The target is the insertion element protein from Chloroflexota, or possibly one domain of it.

Target sequence: MSTPSQPEENIEDDPNEVAYEVKACARCRSTEIDRTEGFHPFGRWWCRSCDRAFMIPSLQIRILASHEMPPRSWHWE

Starting minibinder sequence: SEEEELIRELIEAFEELLKDMEEFFKEYGDEEEAEKVLEEAWEDFEELIKNNPKSAKFYLEELKEYFKEFNDYVEKKKKQ

Structure prediction before any mutation:
């Protein structure tokens, strides 16, 4: 005897997973970036992987379990 | 479409920013280093648009904030 699938019409959020839009290096897409204090004429973001400045971060999706905390190094707000 | 309009606006704003930065560094800074950095910035910008054009509104908001900060920086340098 099998149970029918859920009657929900929409694809709902997985209650065990949370998606974050995380800022990342425009070139290598690493999330290991820092925002410099103040203005720098060649970009106010620094990529620790590429060792370079950049102006506009990319957005990368990272999925965590609902009980997990995002790493403190992520910039997601 | 709305996405196409945002991308056009973004491209125009980025081109304007890079032109203003180039003009500033020709007069007040190291033109050769600036040319290298601005070329790299343009390449990064093209990659952003290619890989995730749906984030165009986010990119435009980031660019506008950077543009404002650049203008403030220019004003400070002119007063020194």
């Amino acid at each position: 005897m099998s149970t029918p699938s859920q009657p929900e019409e929409n694809i709902e959020d997985d209650p065990n997973e949370v998606a974050y839009e995380v800022k990342a290096c425009a070139r290598c897409r690493s999330t290991e970036i820092d925002r410099t204090e103040g203005f720098h004429p060649f970009g106010r973001w620094w990529c620790r992987s590429c060792d370079r400045a950049f102006m506009i971060p990319s957005l990368q999706i990272r999925i965590l379990a609902s009980h997990e905390m995002p790493p403190r190094s992520w910039h997601w707000e | 479409s709305e996405e196409e309009e945002l991308i056009r606006e973004l491209i125009e704003a980025f081109e304007e920013l890079l032109k203003d930065m180039e003009e500033f560094f020709k007069e007040y800074g190291d033109e050769e280093e600036a040319e290298k950095v601005l070329e790299e910035a343009w390449e990064d910008f093209e990659e952003l648009i290619k890989n995730n054009p749906k984030s165009a509104k986010f990119y435009l908001e980031e660019l506008k904030e950077y543009f404002k900060e650049f203008n403030d920086y220019v004003e400070k340098k002119k007063k020194q």

All structures here are computed, and every effect on binding is judged from a modelled interface rather than measured.

## Candidate 1: D44→G

The starting design is the first template, meaning the best design so far, on which each replacement is made. In the binder's second helix, D44 lies against target A26 and forms salt bridges with target R27 and R52. D44→G is predicted to weaken binding and is not kept.

The candidate cannot be placed reliably on the target, so its contacts are unknown. Glycine removes the charge that pairs with both arginines and also tends to destabilize helices; either could contribute.

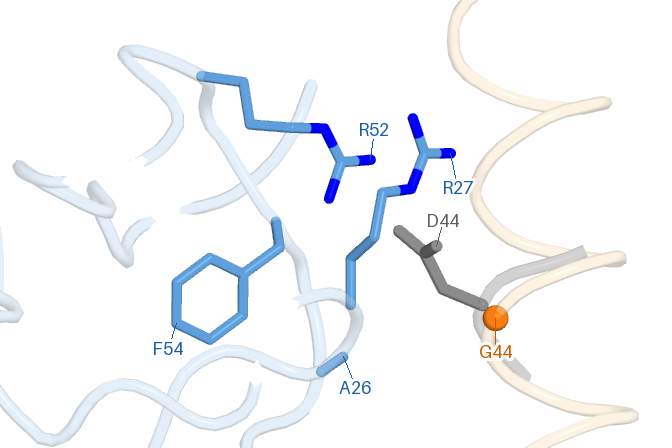
D44→G, laid onto the template's pose, with the old side chain in gray, the new residue in orange and target A26, R27, R52 and F54 in blue. Here and below, any dashes link polar atoms that lie close in one sampled model; the text follows the consensus of the predictions, so the two can differ.

## Candidate 2: F25→L

Binder F25, in the first helix, rests on target loop residues P41 and F42. The replacement F25→L is predicted to be neutral, and the template stands.

Leucine keeps the contact with F42 but not with P41. A smaller hydrophobic side chain apparently covers enough of this loop to stand in for phenylalanine.

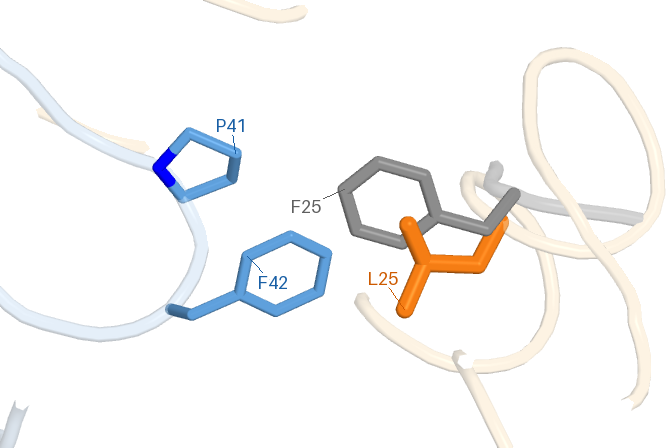
F25→L beside target P41 and F42.

## Candidate 3: F67→Y

F67→Y adds a hydroxyl to a ring in the binder's third helix that has no consistent contact with the target. The replacement is predicted to be beneficial, and this candidate becomes the template.

Y67 makes no lasting target contact either. Elsewhere, binder N51 meets target R29, while binder F14 leaves target I56 and binder E65 loses its salt bridge to target R35. These shifts do not explain the gain, which may arise indirectly from how the helices sit together.

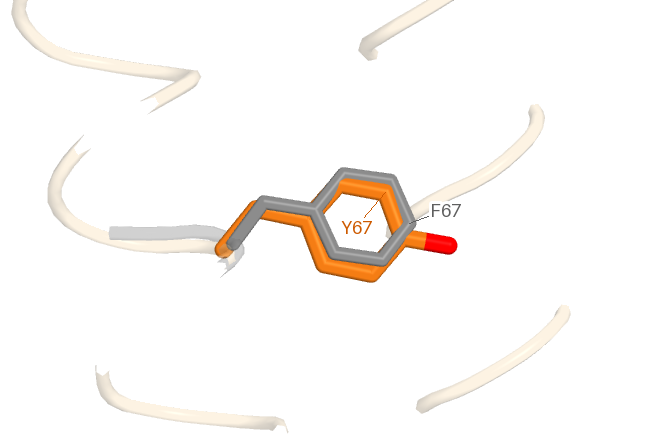
F67→Y, with no target residue near enough to be drawn.

## Candidate 4: L18→W

L18, in the binder's first helix, only grazes target M55. Enlarging it with L18→W is predicted to leave binding about the same, so leucine stays.

The tryptophan finds no steady partner on the target, and binder N51 loses its hydrogen bond and packing with target R29. Extra bulk near an interface need not become extra contact.

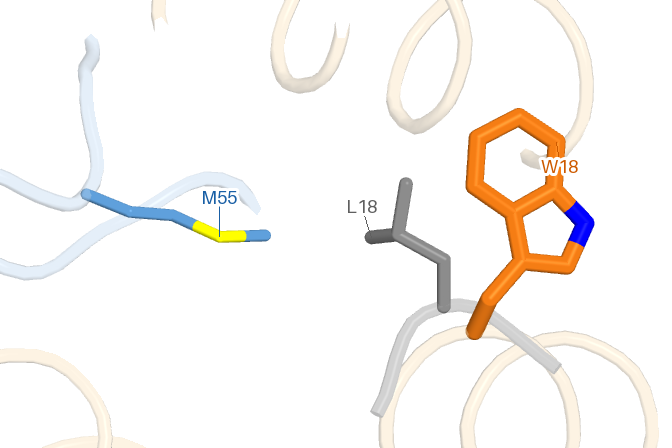
L18→W near target M55.

## Candidate 5: E62→A

In the third helix, binder E62 forms a salt bridge with target R44 and leans on target P57. E62→A cuts it back to a methyl group. The predicted effect is neutral, and the template is unchanged.

Alanine gives up both interactions and merely brushes target I56, while binder N52 gains a hydrogen bond to the backbone of target L59. That bond may compensate, or the salt bridge may be worth little, as is common where water competes for the charges.

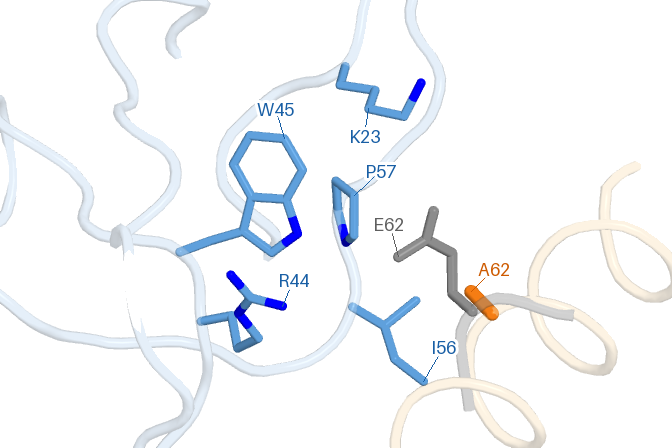
E62→A among target K23, R44, W45, I56 and P57.

## Candidate 6: D44→V

D44→V puts a branched hydrophobic group in place of the binder aspartate that touches target A26 and pairs with target R27 and R52. It is predicted to be deleterious and is dropped.

Valine makes only glancing contact with A26 and R27. Both salt bridges go, as does one from binder E43 to R27, although binder E40 picks up R52. Together with the glycine result, this suggests that the arginines need a negative charge at this spot.

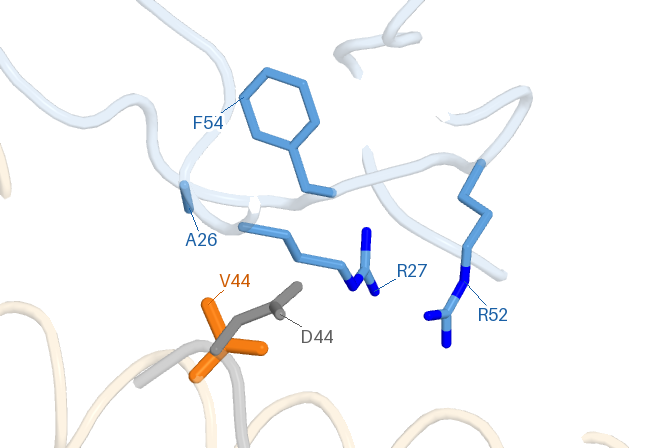
D44→V facing target A26, R27, R52 and F54.

## Candidate 7: A41→G

The methyl group of binder A41, in the second helix, sits against target M55. Removing it with A41→G is predicted to be neutral, and the template keeps alanine.

Glycine has no stable target contact, but binder F14 now reaches M55, and binder M21 and F25 gain contacts with target P41 and F39, respectively. Neighboring side chains seem able to make up for a small loss of packing.

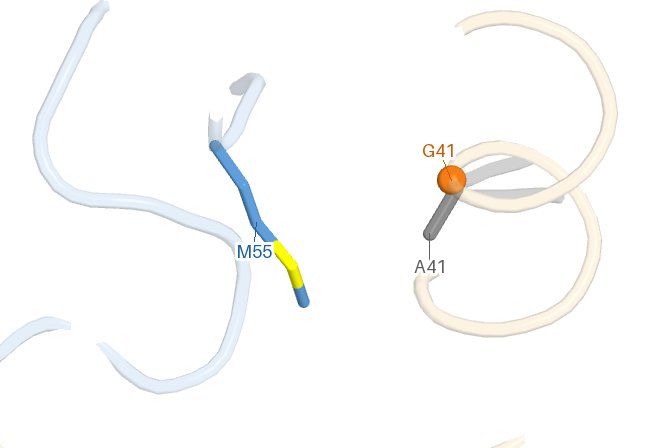
A41→G next to target M55.

## Candidate 8: Y73→W

Binder Y73, late in the third helix, lies against target F39. With Y73→W, binding is predicted to be essentially unchanged, so the replacement is not carried forward.

Tryptophan also meets F39. Binder N52 gains a hydrogen bond to the backbone of target L59, and binder N51 parts from target R29. On this template, the larger ring appears to fit without adding anything useful.

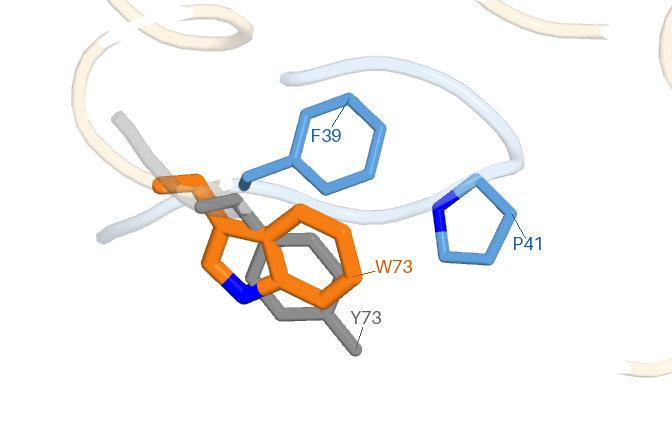
Y73→W with target F39 and P41.

## Candidate 9: F25→Y

F25→Y adds a hydroxyl to the binder ring that covers target P41 and F42. This replacement is predicted to strengthen binding, and it joins Y67 in the new template.

Tyrosine retains both contacts and donates a hydrogen bond to the backbone of P41. Among other shifts, binder F14 returns to target I56, and binder E62 trades its salt bridge with target R44 for a hydrogen bond to target W45. The gain plausibly comes from adding a polar tip while preserving the ring's fit, though the wider adjustments may matter too.

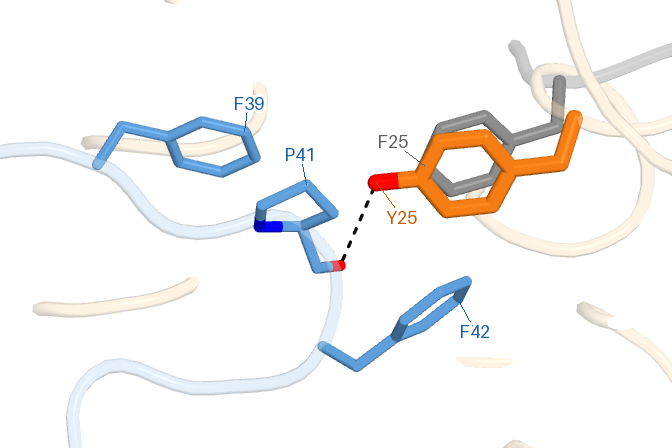
F25→Y against target F39, P41 and F42.

## Candidate 10: D44→E

Binder D44 now touches target A26 and R27 and still bridges to target R27 and R52. D44→E keeps the charge and lengthens the side chain by one carbon. It is predicted to be strongly deleterious, and aspartate remains.

Glutamate holds on to A26 and R52 but loses R27, which also loses its salt bridge with binder E43 and its hydrogen bond with the backbone of binder E40. Charge alone seems insufficient: aspartate's shorter reach probably places the carboxylate where both arginines can share it.

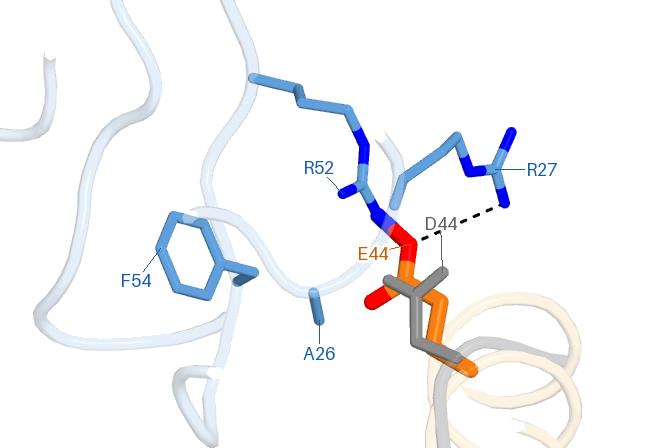
D44→E with target A26, R27, R52 and F54.

## Candidate 11: Y59→L

Y59, in the binder's third helix, presses against target I56. Y59→L is predicted to weaken binding greatly and is discarded.

Leucine only skims target I56 and P57. Binder F14 also loses I56, and binder A34 loses target F42, despite some new contacts elsewhere. The likely reading is that leucine, though hydrophobic, cannot fill the space the aromatic ring occupies beside I56.

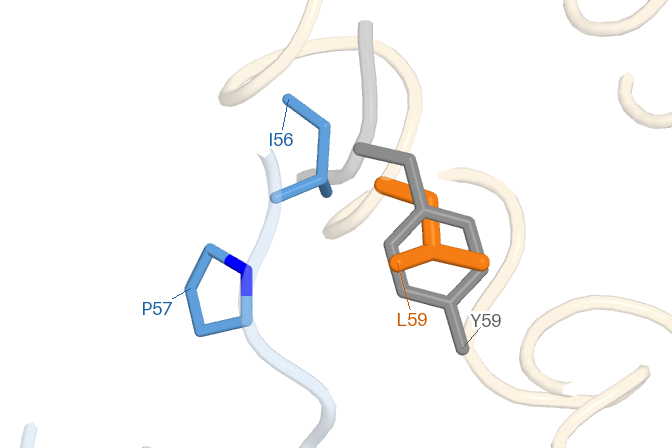
Y59→L beside target I56 and P57.

## Candidate 12: L48→M

From the second helix, binder L48 contacts target A26, I56 and S58. The prediction for L48→M is a large loss in binding, so the template retains leucine.

Methionine touches the same residues, while binder E40 loses its packing and backbone hydrogen bond with target R27. The local contacts do not account for so large an effect. Perhaps branched leucine fills this space more snugly than a flexible, unbranched chain.

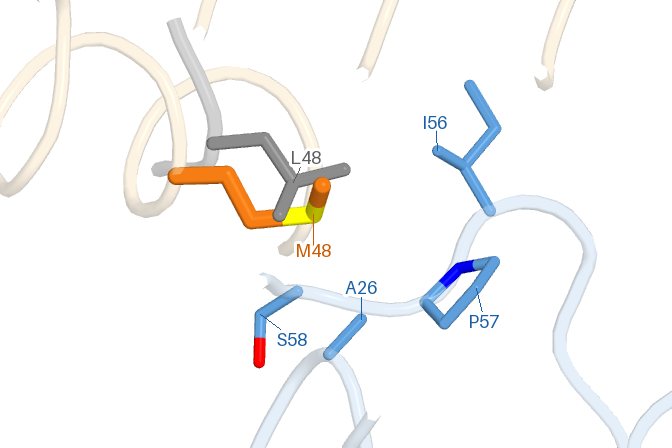
L48→M among target A26, I56, P57 and S58.

## Candidate 13: Y73→W

Y73→W is now made on the template carrying Y25, where binder Y73 still rests on target F39. Here it is predicted to be highly deleterious, and it is not adopted.

Tryptophan keeps F39, but binder M21 and A34 both lose target F42, and the backbone of binder E40 loses its hydrogen bond with target R27. This candidate differs from candidate 8 only at position 25. Since binder residues 25 and 73 meet the same target loop, Y25 may leave less room to accommodate a larger ring. A replacement tolerated on one template need not be tolerated on another.

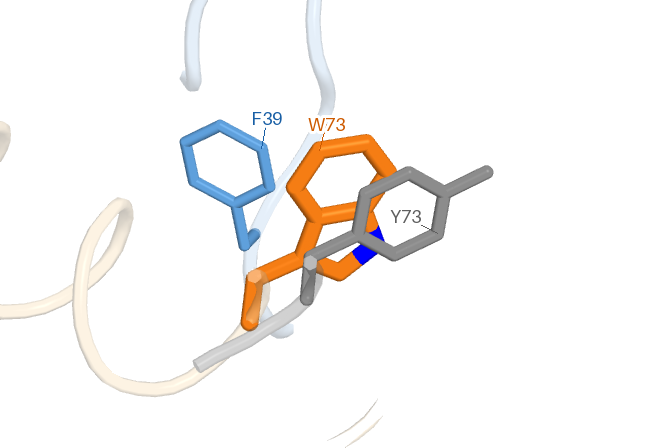
Y73→W next to target F39.

## Candidate 14: Y25→W

Binder Y25 covers target P41 and F42 and hydrogen bonds to the P41 backbone. Y25→W is predicted to weaken binding, leaving the template as it is.

Tryptophan keeps both packing contacts but lacks the hydrogen bond, and binder F14 slips off target I56. As with phenylalanine and leucine, hydrophobic contact alone seems to offer less here than a ring with a hydroxyl at its tip.

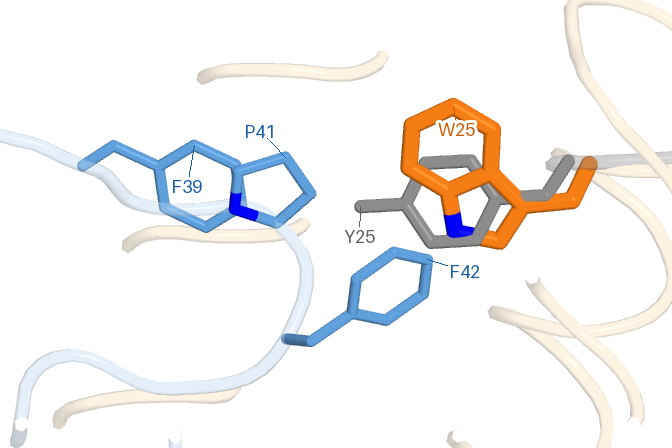
Y25→W alongside target F39, P41 and F42.

## Candidate 15: F58→W

F58, early in the binder's third helix, nestles against target K23, P57 and L59. The replacement F58→W is predicted to be deleterious, so phenylalanine stays.

Of those partners, tryptophan keeps only L59. Farther off, binder Y25 and Y66 lose their hydrogen bonds to the backbone of target P41, and Y66 gains one to that of target F42. The wider ring probably cannot settle where phenylalanine fits.

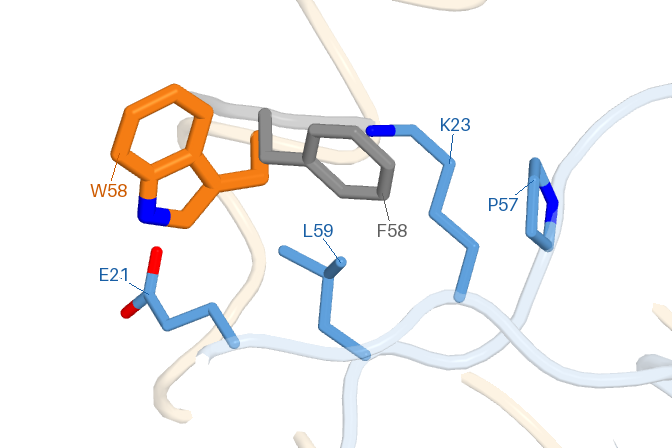
F58→W near target E21, K23, P57 and L59.

## Candidate 16: Y66→V

Binder Y66, in the third helix, contacts target F39, G43, R44 and M55 and hydrogen bonds to the backbone of target H40, P41 and G43. Y66→V is predicted to weaken binding sharply and is set aside.

Valine makes none of those hydrogen bonds and scarcely reaches F39, R44 and M55. Tyrosine likely suits this loop because it offers both a broad face for packing and a polar group for the exposed backbone. Valine removes both, so their shares cannot be separated.

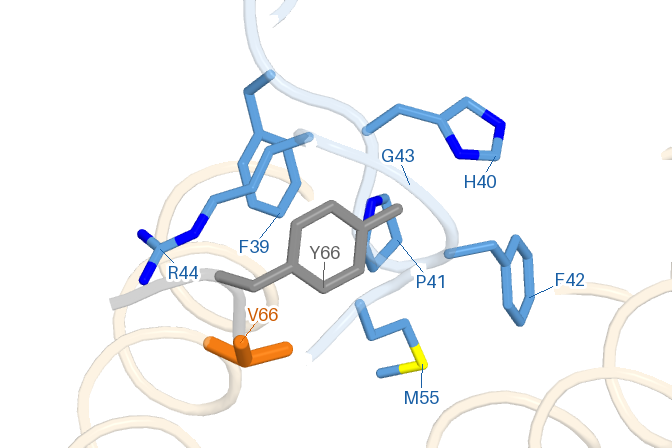
Y66→V with target F39, H40, P41, F42, G43, R44 and M55.

## Candidate 17: S55→I

S55 sits in a binder loop, in faint contact with target L59. S55→I is predicted to be severely deleterious, and serine is retained.

Isoleucine packs against target L59 and W76, and other new contacts appear. However, target R27 loses its polar links to binder E40 and E43, and binder M21 leaves target F42. The bulkier residue may strain the loop or shift the binder, at a cost the added packing does not repay.

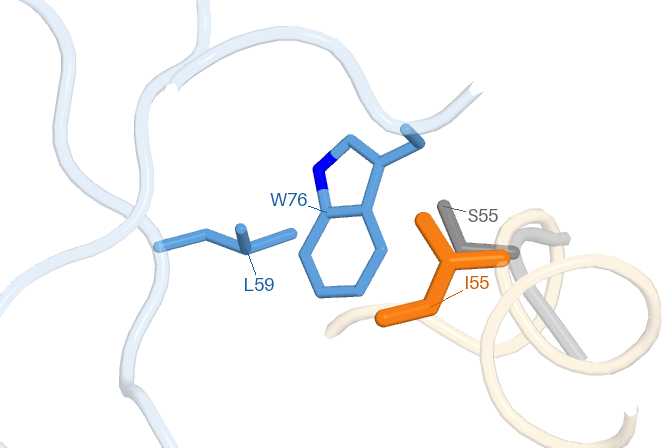
S55→I with target L59 and W76, the old binder laid onto the new pose.

## Candidate 18: Y73→F

Y73→F removes only the hydroxyl from the binder ring that lies on target F39. Binding is predicted to weaken, and the template keeps tyrosine.

Phenylalanine still touches F39, but binder Y66 loses its hydrogen bond to the backbone of target G43, and binder E40 no longer packs against target R27. Both phenylalanine and tryptophan preserve the F39 contact, so that contact cannot explain the preference for tyrosine on this template. An indirect effect on how the target loop is seated is possible.

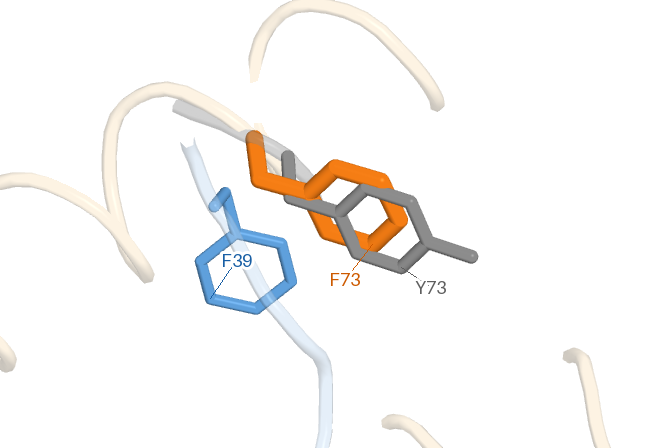
Y73→F against target F39.

## Candidate 19: E47→D

Binder E47, in the second helix, makes only marginal contact with target R29. Shortening it with E47→D is predicted to be beneficial, and the replacement is kept.

Aspartate has no persistent target contact. Binder F45 now reaches target I56, binder Y66 exchanges its hydrogen bond to the backbone of target P41 for one to that of target F42, and binder Y25 loses its own bond to P41. The contacts give no direct explanation for the gain, but they suggest that the Y25 hydrogen bond is not indispensable.

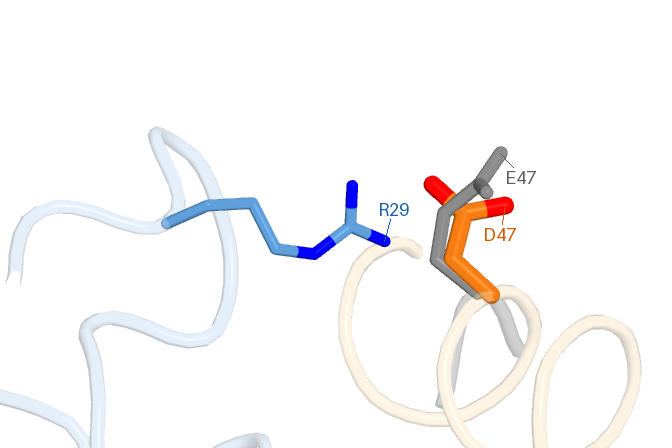
E47→D near target R29.

## The final design and the target's preferences

Candidate 19 is the best design overall, carrying F25→Y, E47→D and F67→Y. Its interface is modelled with confidence, and it is predicted to bind much more strongly than the starting design.

Final sequence: SEEEELIRELIEAFEELLKDMEEFYKEYGDEEEAEKVLEEAWEDFEDLIKNNPKSAKFYLEELKEYYKEFNDYVEKKKKQ

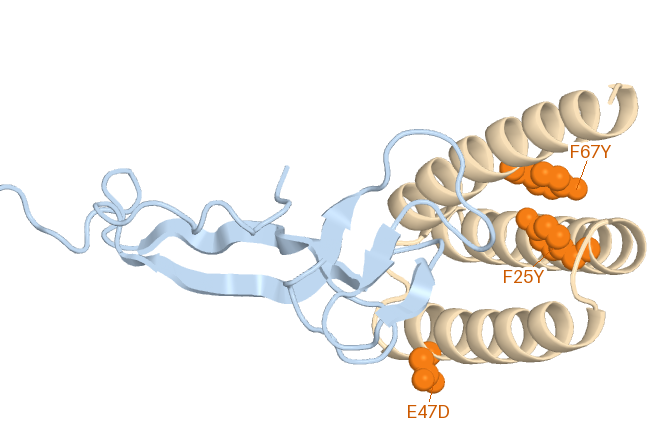
The final complex, with the target in pale blue, the binder in pale orange and the side chains from F25→Y, E47→D and F67→Y as orange spheres.

At target R27 and R52, the predictions favor aspartate at binder position 44, a short acidic side chain that engages both arginines. Around target I56, P57 and L59, they favor closely fitted hydrophobic groups on the binder: leucine at 48, phenylalanine at 58 and tyrosine at 59. Along the target loop from F39 to R44, they favor binder tyrosines at 25, 66 and 73, with Y66 both packing on the loop and hydrogen bonding to its backbone. Binder Y67 and D47 are also preferred, apparently for indirect reasons, while positions 18, 41 and 62 each tolerate the one replacement tried.

The predictions argue against removing or extending the charge at binder position 44, trading the rings at 59 and 66 for smaller aliphatic groups, or placing methionine at 48 or isoleucine at loop position 55. They also disfavor tryptophan at 25 and 58 and, with Y25 present, either tryptophan or phenylalanine at 73. In these models, the target rewards close fit and well-placed polar groups more than added bulk.